# A nanobody on the surface of a GntR-type protein

The nanobody covered a largely helical surface of an HTH GntR-type domain-containing protein from Alphaproteobacteria. This surface mixed hydrophobic and charged side chains and was bordered by a loop near the target's N terminus.

Target sequence: MMDANFQNLSAGIVDNLTTVLERAIVTLELAPAMRLTEEEIALRYGVSRSPVRDALRALERDGLVMRQARKGIWVSRMSLRDFDEVYRCRAALEALASEAAARSPLNDRKKQLKEVFDGMRTAHEARDADAFFAMDVRGSELIYKLADDTTLRRLISGLEKQALRYRLYLYKNASDLVRLSLDDTGAIFAAIEDGRAEDAKTLSENLITTIWQSSRATIEQHFGKG

Starting nanobody sequence: QLQLVESGGGLVQPGGSLRLSCAASGFIFEYYFMAWVRQPHGKGLEYIATISLEGNGTWYSDSVKGRFTISRDNAKNTLYLQMNSLKPEDTAMYYCARLRALGPPGDFSYKGQGTQVTVSS

This is the structural model for those sequences.
């Protein structure tokens, strides 16, 4: 049965499906450990099973779903153990991205970080965690573009996607961390704009490590040890 | 808190045009497919247009195809419906709706309060 509500999805269908499902996982609309089926997704989006299978494989490669032979496909669990693994790696790789971004000669593109920071500040003042999260993600995307490192981008892509569920949750549920993130992000963006690569690296690693360590109890309490 | 606030409705003559707006807040707007639905007086809800996350995929019911254009501005958290060549049968309450990622076709998680469109001479 074709769902007419999504008839124009066919161009770039695998990428569009992957993005839709990823964002539903990030917002917890598709809950951790929820079972997913190709049939349900194909029916919802009015597409055959083949592009759905390909989208689910992309999500699996990024660590957002897990395939268990003969049992099916499941949204990946959240846990303290997962959080520790993700954030330990994030701290190192994001620091490298900020370092590389600071070395970028694209000074006009570096100035776009000011718009992002202003958006983060406005969202913080409005106590709008969703807007803050969206601007924070845009800031990360600008940093990755400035870093212009294909190997680094490949390594960081799945890790960042896995982190998004935790980042959104923490901004909504640990509001004191939003102020810390805003202040330290300002310092990181300034280091990038000024070309201070070692400062950008150190400030980025320190921010992520601080958020990681200060959030462990909250994550364990809500998602378990793992 | 989640809100969808529609505006731009009113009285218009047949053949006229209106542009509806829907201001969204309390959720990450660009993460959701959005829709316009309408309810003529005394009748059920009719889905008339849907739009994908970035606006590059759209769907229209046969009753409005070619006359209505759905669009979105993710930077402003706003959904739009441009309605041209309006007919008396377009008279209805128009609602902005946020669609679920999974579920039966046409399922939505939230609908606004609506804006009235009345087409009469």
């Amino acid at each position: 049965m074709m769902d007419a509500n999504f008839q124009n999805l066919s161009a770039g269908i695998v990428d569009n499906l992957t993005t839709v499902l990823e964002r539903a996982i990030v917002t917890l609309e598709l809950a951790p450990a929820m079972r997913l089926t190709e049939e349900e997704i194909a029916l919802r989006y009015g597409v055959s099973r083949s592009p759905v299978r390909d989208a689910l494989r992309a999500l699996e490669r990024d660590g957002l779903v897990m395939r268990q032979a003969r049992k099916g496909i499941w949204v990946s669990r959240m846990s303290l153990r997962d959080f520790d693994e993700v954030y330990r790696c994030r701290a190192a790789l994001e620091a490298l991205a900020s370092e590389a971004a600071a070395r970028s000669p694209l000074n006009d593109r570096k100035k776009q970080l000011k718009e992002v920071f202003d958006g983060m500040r406005t969202a913080h003042e409005a106590r709008d965690a969703d807007a803050f999260f969206a601007m924070d993600v845009r800031g990360s995307e600008l940093i990755y573009k400035l870093a212009d490192d294909t190997t680094l981008r490949r390594l960081i892509s799945g890790l960042e996607k896995q982190a998004l569920r935790y980042r959104l949750y923490l901004y909504k549920n640990a509001s004191d961390l939003v102020r810390l993130s805003l202040d330290d992000t300002g310092a990181i963006f300034a280091a990038i704009e000024d070309g201070r690569a070692e400062d950008a690296k150190t400030l980025s690693e320190n921010l992520i490590t601080t958020i990681w360590q200060s959030s462990r109890a909250t994550i364990e309490q809500h998602f378990g040890k793992g | 808190q989640l809100q969808l606030v529609e505006s731009g409705g009113g009285l218009v003559q047949p053949g006229g045009s209106l542009r509806l707006s829907c201001a969204a807040s309390g959720f990450i707007f660009e993460y959701y497919f959005m829709a316009w639905v309408r309810q003529p007086h005394g009748k059920g809800l009719e889905y008339i247009a849907t739009i994908s996350l970035e606006g590059n995929g759209t769907w229209y019911s046969d009753s409005v195809k070619g006359r209505f254009t759905i669009s979105r501005d993710n930077a402003k958290n706003t959904l739009y419906l441009q309605m041209n060549s309006l007919k008396p049968e377009d008279t209805a309450m128009y609602y902005c709706a946020r669609l679920r990622a999974l579920g039966p076709p046409g399922d939505f998680s939230y609908k606004g309060q609506g804006t009235q469109v009345t087409v009469s001479s």

However plausible, all structures and binding effects here were computed, not measured. Numbering is sequential along each chain and follows no antibody scheme. Each mutant was made from the template, the best design at that point. Residues belong to the binder unless marked as the target's.

## Contacts around target Arg44 and the N-terminal loop

The first mutant, p.Phe33Leu with p.Arg100His and p.Gly106Leu, was flagged for a predicted loss of affinity. In the template, Phe33 rested against target Phe6 and Val20, the Arg100 backbone hydrogen-bonded to target Arg44, and Gly106 made only glancing contact. The mutant could not be placed reliably on the target, leaving the cause unclear.

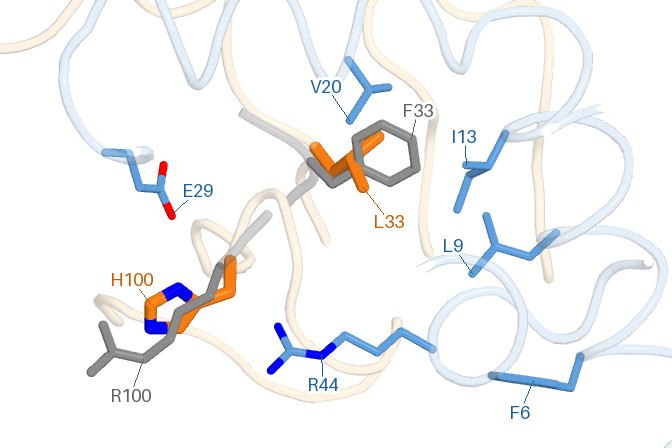
The p.Phe33Leu and p.Arg100His sites, with old side chains gray, new ones orange, and target residues, including Phe6, Val20 and Arg44, blue. Here and below, any dashes link polar atoms that lie close in one sampled model; the description keeps to bonds found in a majority of the models.

For p.Thr58Gln with p.Gly103Ala, the predicted outcome was a large loss of affinity. Thr58 had made a backbone hydrogen bond to target Asn8, while Gly103 grazed target Glu40 and Arg44. Glycine permits turns that alanine resists, so the loop may have been strained, but there was no dependable model to check.

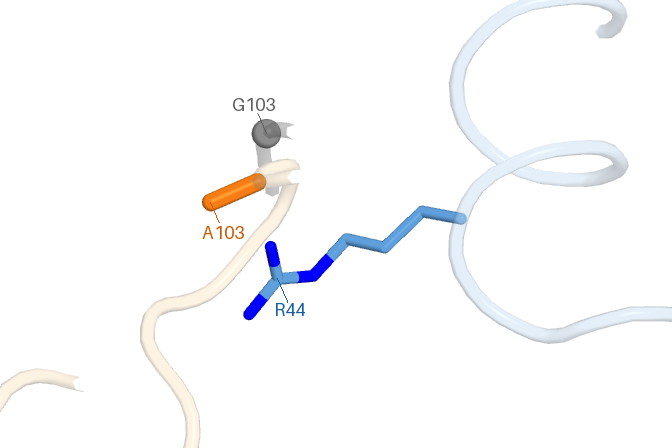
The p.Gly103Ala site beside target Arg44.

The mutant carrying p.Tyr31Gln, p.Pro104Lys and p.Asp107Gln was compared with the template, and its modelled binding was judged far worse. Tyr31 had lain against target Arg23, Val26, Thr27 and Phe133, and the backbones of Pro104 and Asp107 had bonded to target Arg44. Losing the aromatic ring was a plausible cause, although the new contacts remained uncertain.

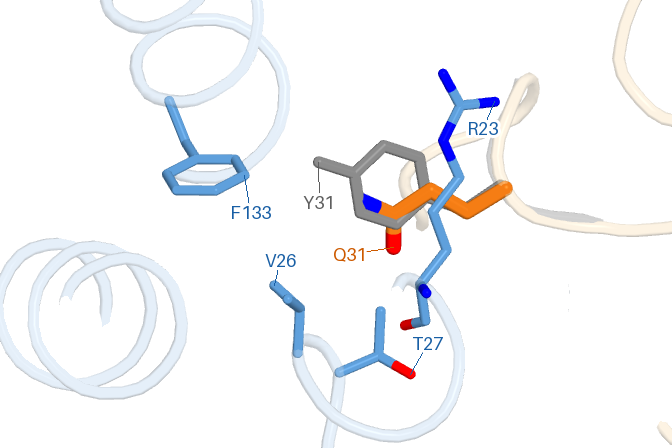
The p.Tyr31Gln mutation laid onto the template's pose, with target Arg23, Val26, Thr27 and Phe133.

Adding p.Phe33Tyr and p.Leu102Val was expected to make binding much weaker. Leu102 had nestled among target Leu30, Ile41 and Arg44, which the shorter valine might struggle to reach. Tyrosine also added a hydroxyl to a ring that had faced the nonpolar target Phe6 and Val20. No trustworthy complex emerged to distinguish these explanations.

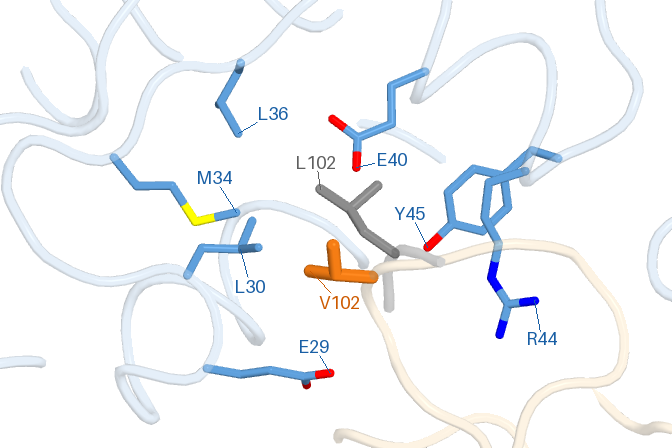
The p.Leu102Val mutation laid onto the template's pose, near target Leu30, Met34, Leu36 and Arg44.

Swapping in p.Arg100Ile and p.Pro104Leu left a much weaker predicted binder, with no well-defined placement. Both original residues had bonded to target Arg44 through their backbones. Side chains influence backbone shape, so the loop may have changed conformation. The starting design remained the template.

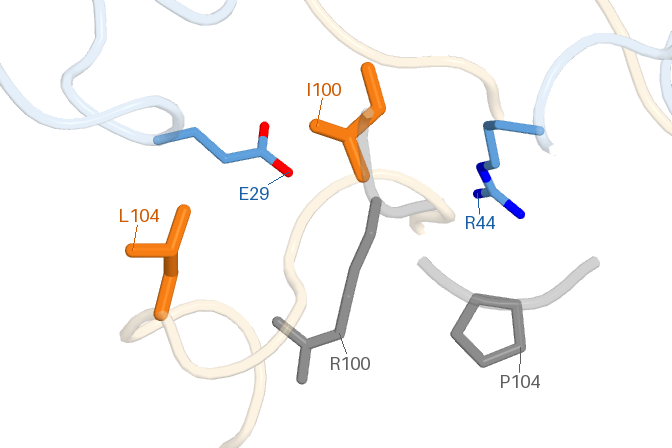
The p.Arg100Ile and p.Pro104Leu sites with target Glu29 and Arg44.

## The target surface from Val20 to Glu29

The computed verdict on p.Tyr31Trp with p.Phe33Met was improved binding. Trp31 kept tyrosine's partners, target Arg23, Val26, Thr27 and Phe133, while offering them a broader ring. Met33 retained target Val20 and exchanged target Phe6 for target Ile13 and Tyr45, perhaps because a flexible chain could reach where a rigid ring could not. Either mutation could have been responsible, and both entered the template.

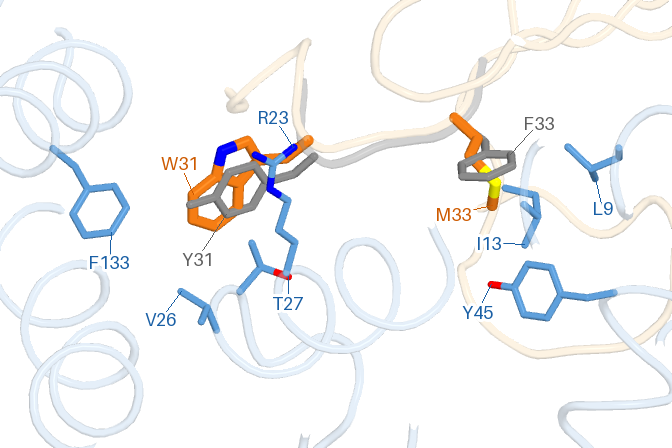
The p.Tyr31Trp and p.Phe33Met sites with target Ile13, Arg23, Val26, Thr27, Tyr45 and Phe133.

The combination of p.Tyr32Lys, p.Asn56Asp and p.Pro104Arg was flagged for a predicted gain of affinity. Where Tyr32 had made slight contact, Lys32 formed a hydrogen bond to target Thr27 and a salt bridge with target Glu29. Position 56 moved from brushing target Asn16 to brushing target Leu9, Ser10 and Ala11, and position 104 lost its backbone bond to target Arg44. The new charge pair was the likeliest contributor, though the binder also shifted on the target. All three mutations were carried forward.

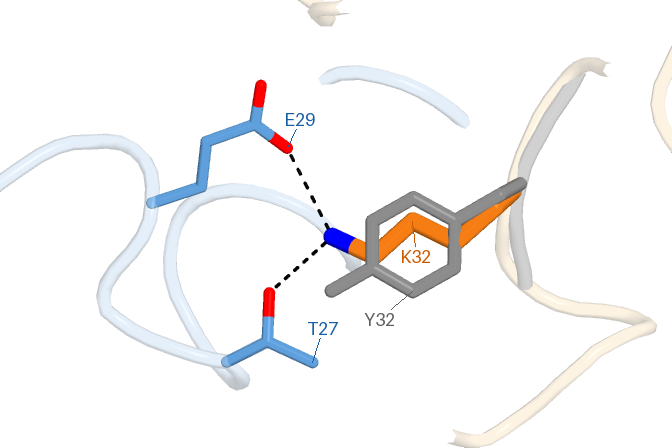
The p.Tyr32Lys site with target Thr27 and Glu29.

For p.Leu53Ile with p.Arg104Leu, the prediction was a large drop in affinity. Ile53 kept leucine's contact with target Val20 and added target Thr19. Leu104 recovered the backbone bond to target Arg44, and Trp59 settled against target Asn5. These added contacts did not explain the loss, and the template stood.

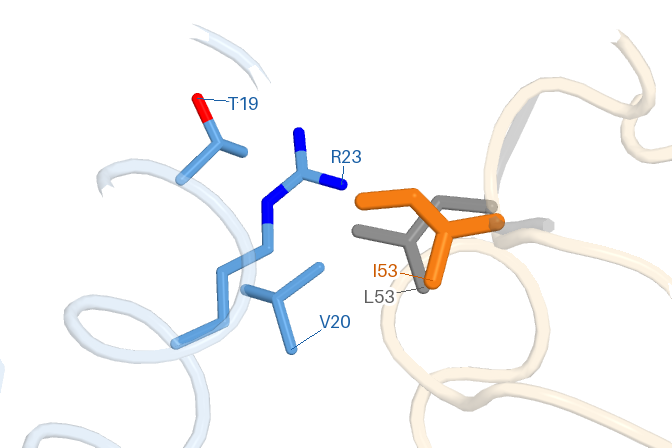
The p.Leu53Ile site with target Thr19, Val20 and Arg23.

## The patch between target Leu9 and Val20

Set against the template, the mutant with p.Ser52Ile and p.Ser109Val was judged better in predicted binding. Ser52 had scarcely reached target Leu9, whereas Ile52 lay against both target Leu9 and Val20, a natural setting for a hydrophobic side chain. Val109 merely skimmed target Glu29, where serine had made no lasting contact. Elsewhere, Thr50 met target Phe6, Leu53 met target Asn16, and Thr58 bonded backbone to backbone with target Asn8. The contacts pointed to Ile52, although it was not introduced alone. Both mutations joined the template.

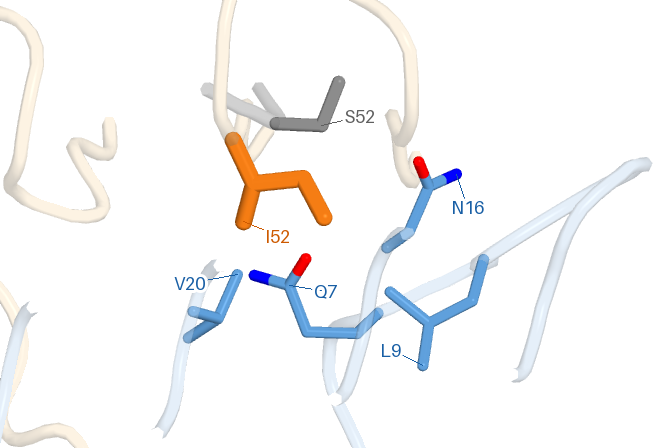
The p.Ser52Ile site with target Gln7, Leu9, Asn16 and Val20.

Introducing p.Lys32Tyr, p.Met33Phe and p.Ile52Ser, all returns to starting residues, was expected to weaken binding greatly. Tyr32 gave up the bonds to target Thr27 and Glu29, Phe33 touched target Leu9 instead of target Val20 and Tyr45, and Ser52 had no stable partner. The binder shifted, bringing Thr50 and Leu99 onto target Leu9 but separating Ile28 from target Leu168, Glu30 from target Arg23, and Thr50 from target Phe6. This supported keeping Lys32, Met33 and Ile52 as a group.

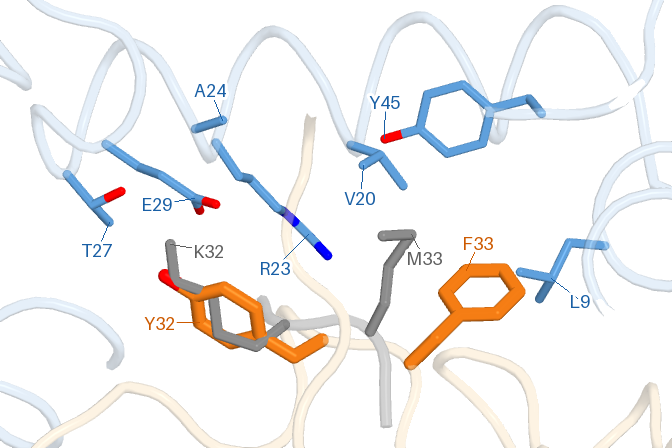
The p.Met33Phe and p.Lys32Tyr sites with target Leu9, Val20, Thr27, Glu29 and Tyr45.

## The pocket at target Leu30 and Ile41

Swapping in p.Ala101Glu and p.Leu102Ser produced a far weaker predicted binder. The Ala101 backbone had bonded to target Glu29 and Tyr45, so glutamate there risked charge repulsion. Serine would offer little of leucine's hydrophobic surface to target Leu30 and Ile41. Both explanations remained inferences, since the mutant had no reliable binding geometry.

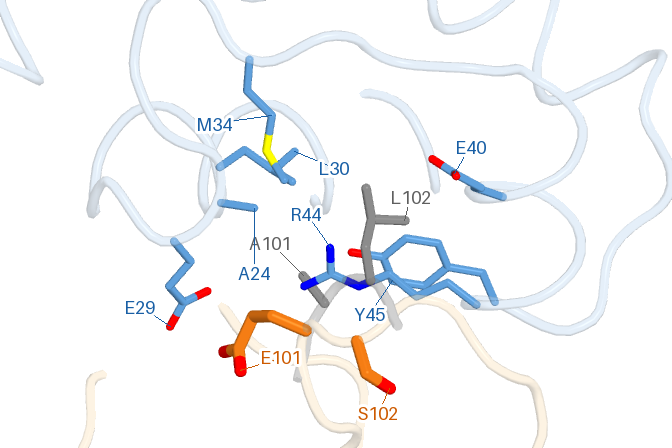
The p.Ala101Glu and p.Leu102Ser sites with target Glu29, Leu30, Arg44 and Tyr45.

The modelled verdict on p.Gly26Ser, p.Thr58Asn and p.Leu102Lys was sharply worsened binding. Gly26 had only brushed target Asp130, and Thr58 had paired with the backbone of target Asn8. Lysine would bring a charge into leucine's largely hydrophobic pocket, beside the positive target Arg44. That made it the main suspect, though no convincing complex was obtained. Neither pocket mutant was kept.

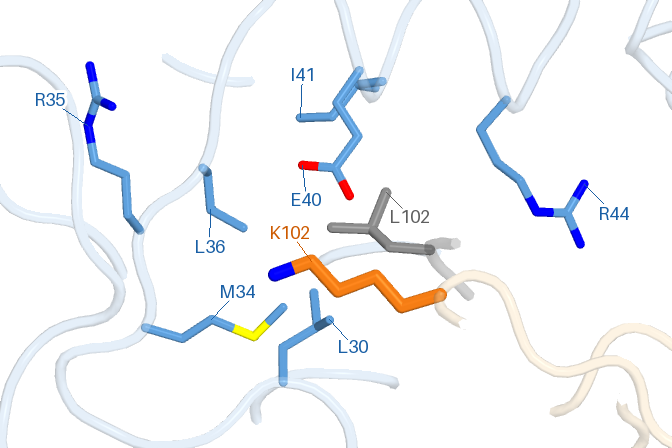
The p.Leu102Lys mutation laid onto the template's pose, with target Leu30, Ile41 and Arg44.

## Along the target helix from Asn16 to Thr27

The pairing of p.Leu53Pro and p.Gly103Ser was flagged for a large predicted loss of affinity. Leu53 had covered target Asn16, Thr19 and Val20, while Gly103 lightly touched target Glu40 and Arg44. Both replacements restricted backbone freedom and might have distorted their loops, but the mutant's position on the target was unresolved.

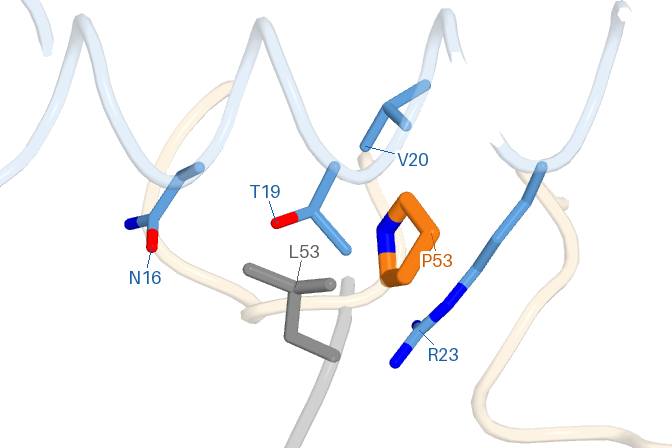
The p.Leu53Pro site with target Asn16, Thr19, Val20 and Arg23.

For p.Leu53Pro with p.Asp56Asn, made from the same template, the computed outcome was a large loss of affinity. Pro53 retained only target Val20, and Asn56 traded a backbone bond to target Ser10 for faint contact with target Asn16. Glu54 gained a salt bridge with target Arg23, but Thr58 lost its bond to target Asn8 and Trp59 left target Phe6. Proline, shared by these two discarded mutants, was a likely but unproven cause.

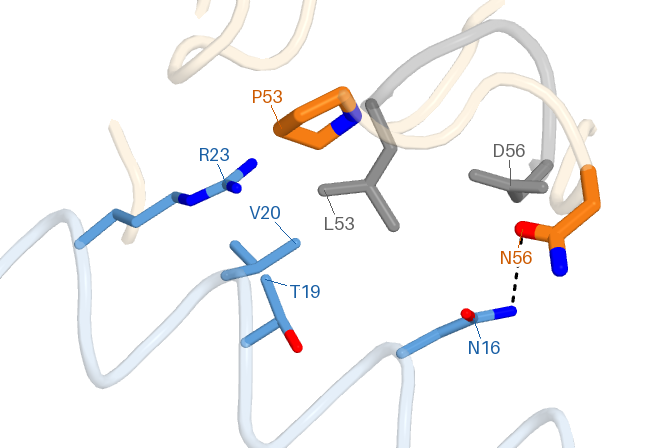
The p.Leu53Pro and p.Asp56Asn sites with target Asn16, Thr19, Val20 and Arg23.

When the mutant with p.Trp31Met and p.Met33Gln was weighed against the template, its predicted binding was judged worse. Met31 held target Arg23 and Thr27 but lost target Val26 and Phe133. Gln33 replaced packing against target Val20 and Tyr45 with hydrogen bonds to target Arg44 and Tyr45. Asp56 gained a bond to target Asn16, while Thr58 lost its bond to target Asn8. Polar groups must shed water to pair, so the new bonds may not have repaid the lost packing. The template was retained.

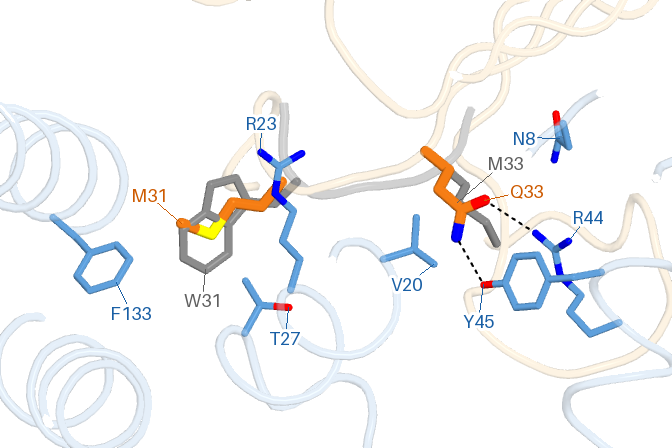
The p.Trp31Met and p.Met33Gln sites with target Val20, Arg23, Thr27, Arg44, Tyr45 and Phe133.

## The whole interface

The best design carried p.Tyr31Trp, p.Tyr32Lys, p.Phe33Met, p.Ser52Ile, p.Asn56Asp, p.Pro104Arg and p.Ser109Val. It was predicted to bind far better than the starting nanobody, and its interface was modelled with confidence.

Final sequence: QLQLVESGGGLVQPGGSLRLSCAASGFIFEWKMMAWVRQPHGKGLEYIATIILEGDGTWYSDSVKGRFTISRDNAKNTLYLQMNSLKPEDTAMYYCARLRALGRPGDFVYKGQGTQVTVSS

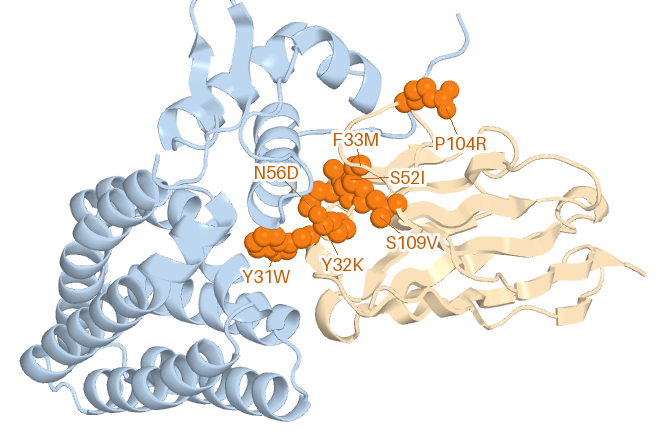
The final complex, with the target pale blue, the binder pale orange, and side chains that differ from the start as orange spheres.

Because mutations always came in groups, preferences at single positions remained inferences. The predictions favored a broad aromatic at 31 against target Val26 and Phe133, a positive side chain at 32 beside target Glu29, and a flexible hydrophobic one at 33 reaching target Val20 and Tyr45. They also favored isoleucine at 52 between target Leu9 and Val20, leucine at 53 along the helix, and leucine at 102 against target Leu30 and Ile41. Backbone hydrogen bonds from positions 30, 56, 58, 100 and 101 surrounded this packing.

The predictions disfavored mutants that removed the ring at 31, put proline or isoleucine at 53, shortened or charged Leu102, or replaced Gly103. Extra hydrogen bonds or salt bridges did not rescue predicted binding where hydrophobic packing had been lost.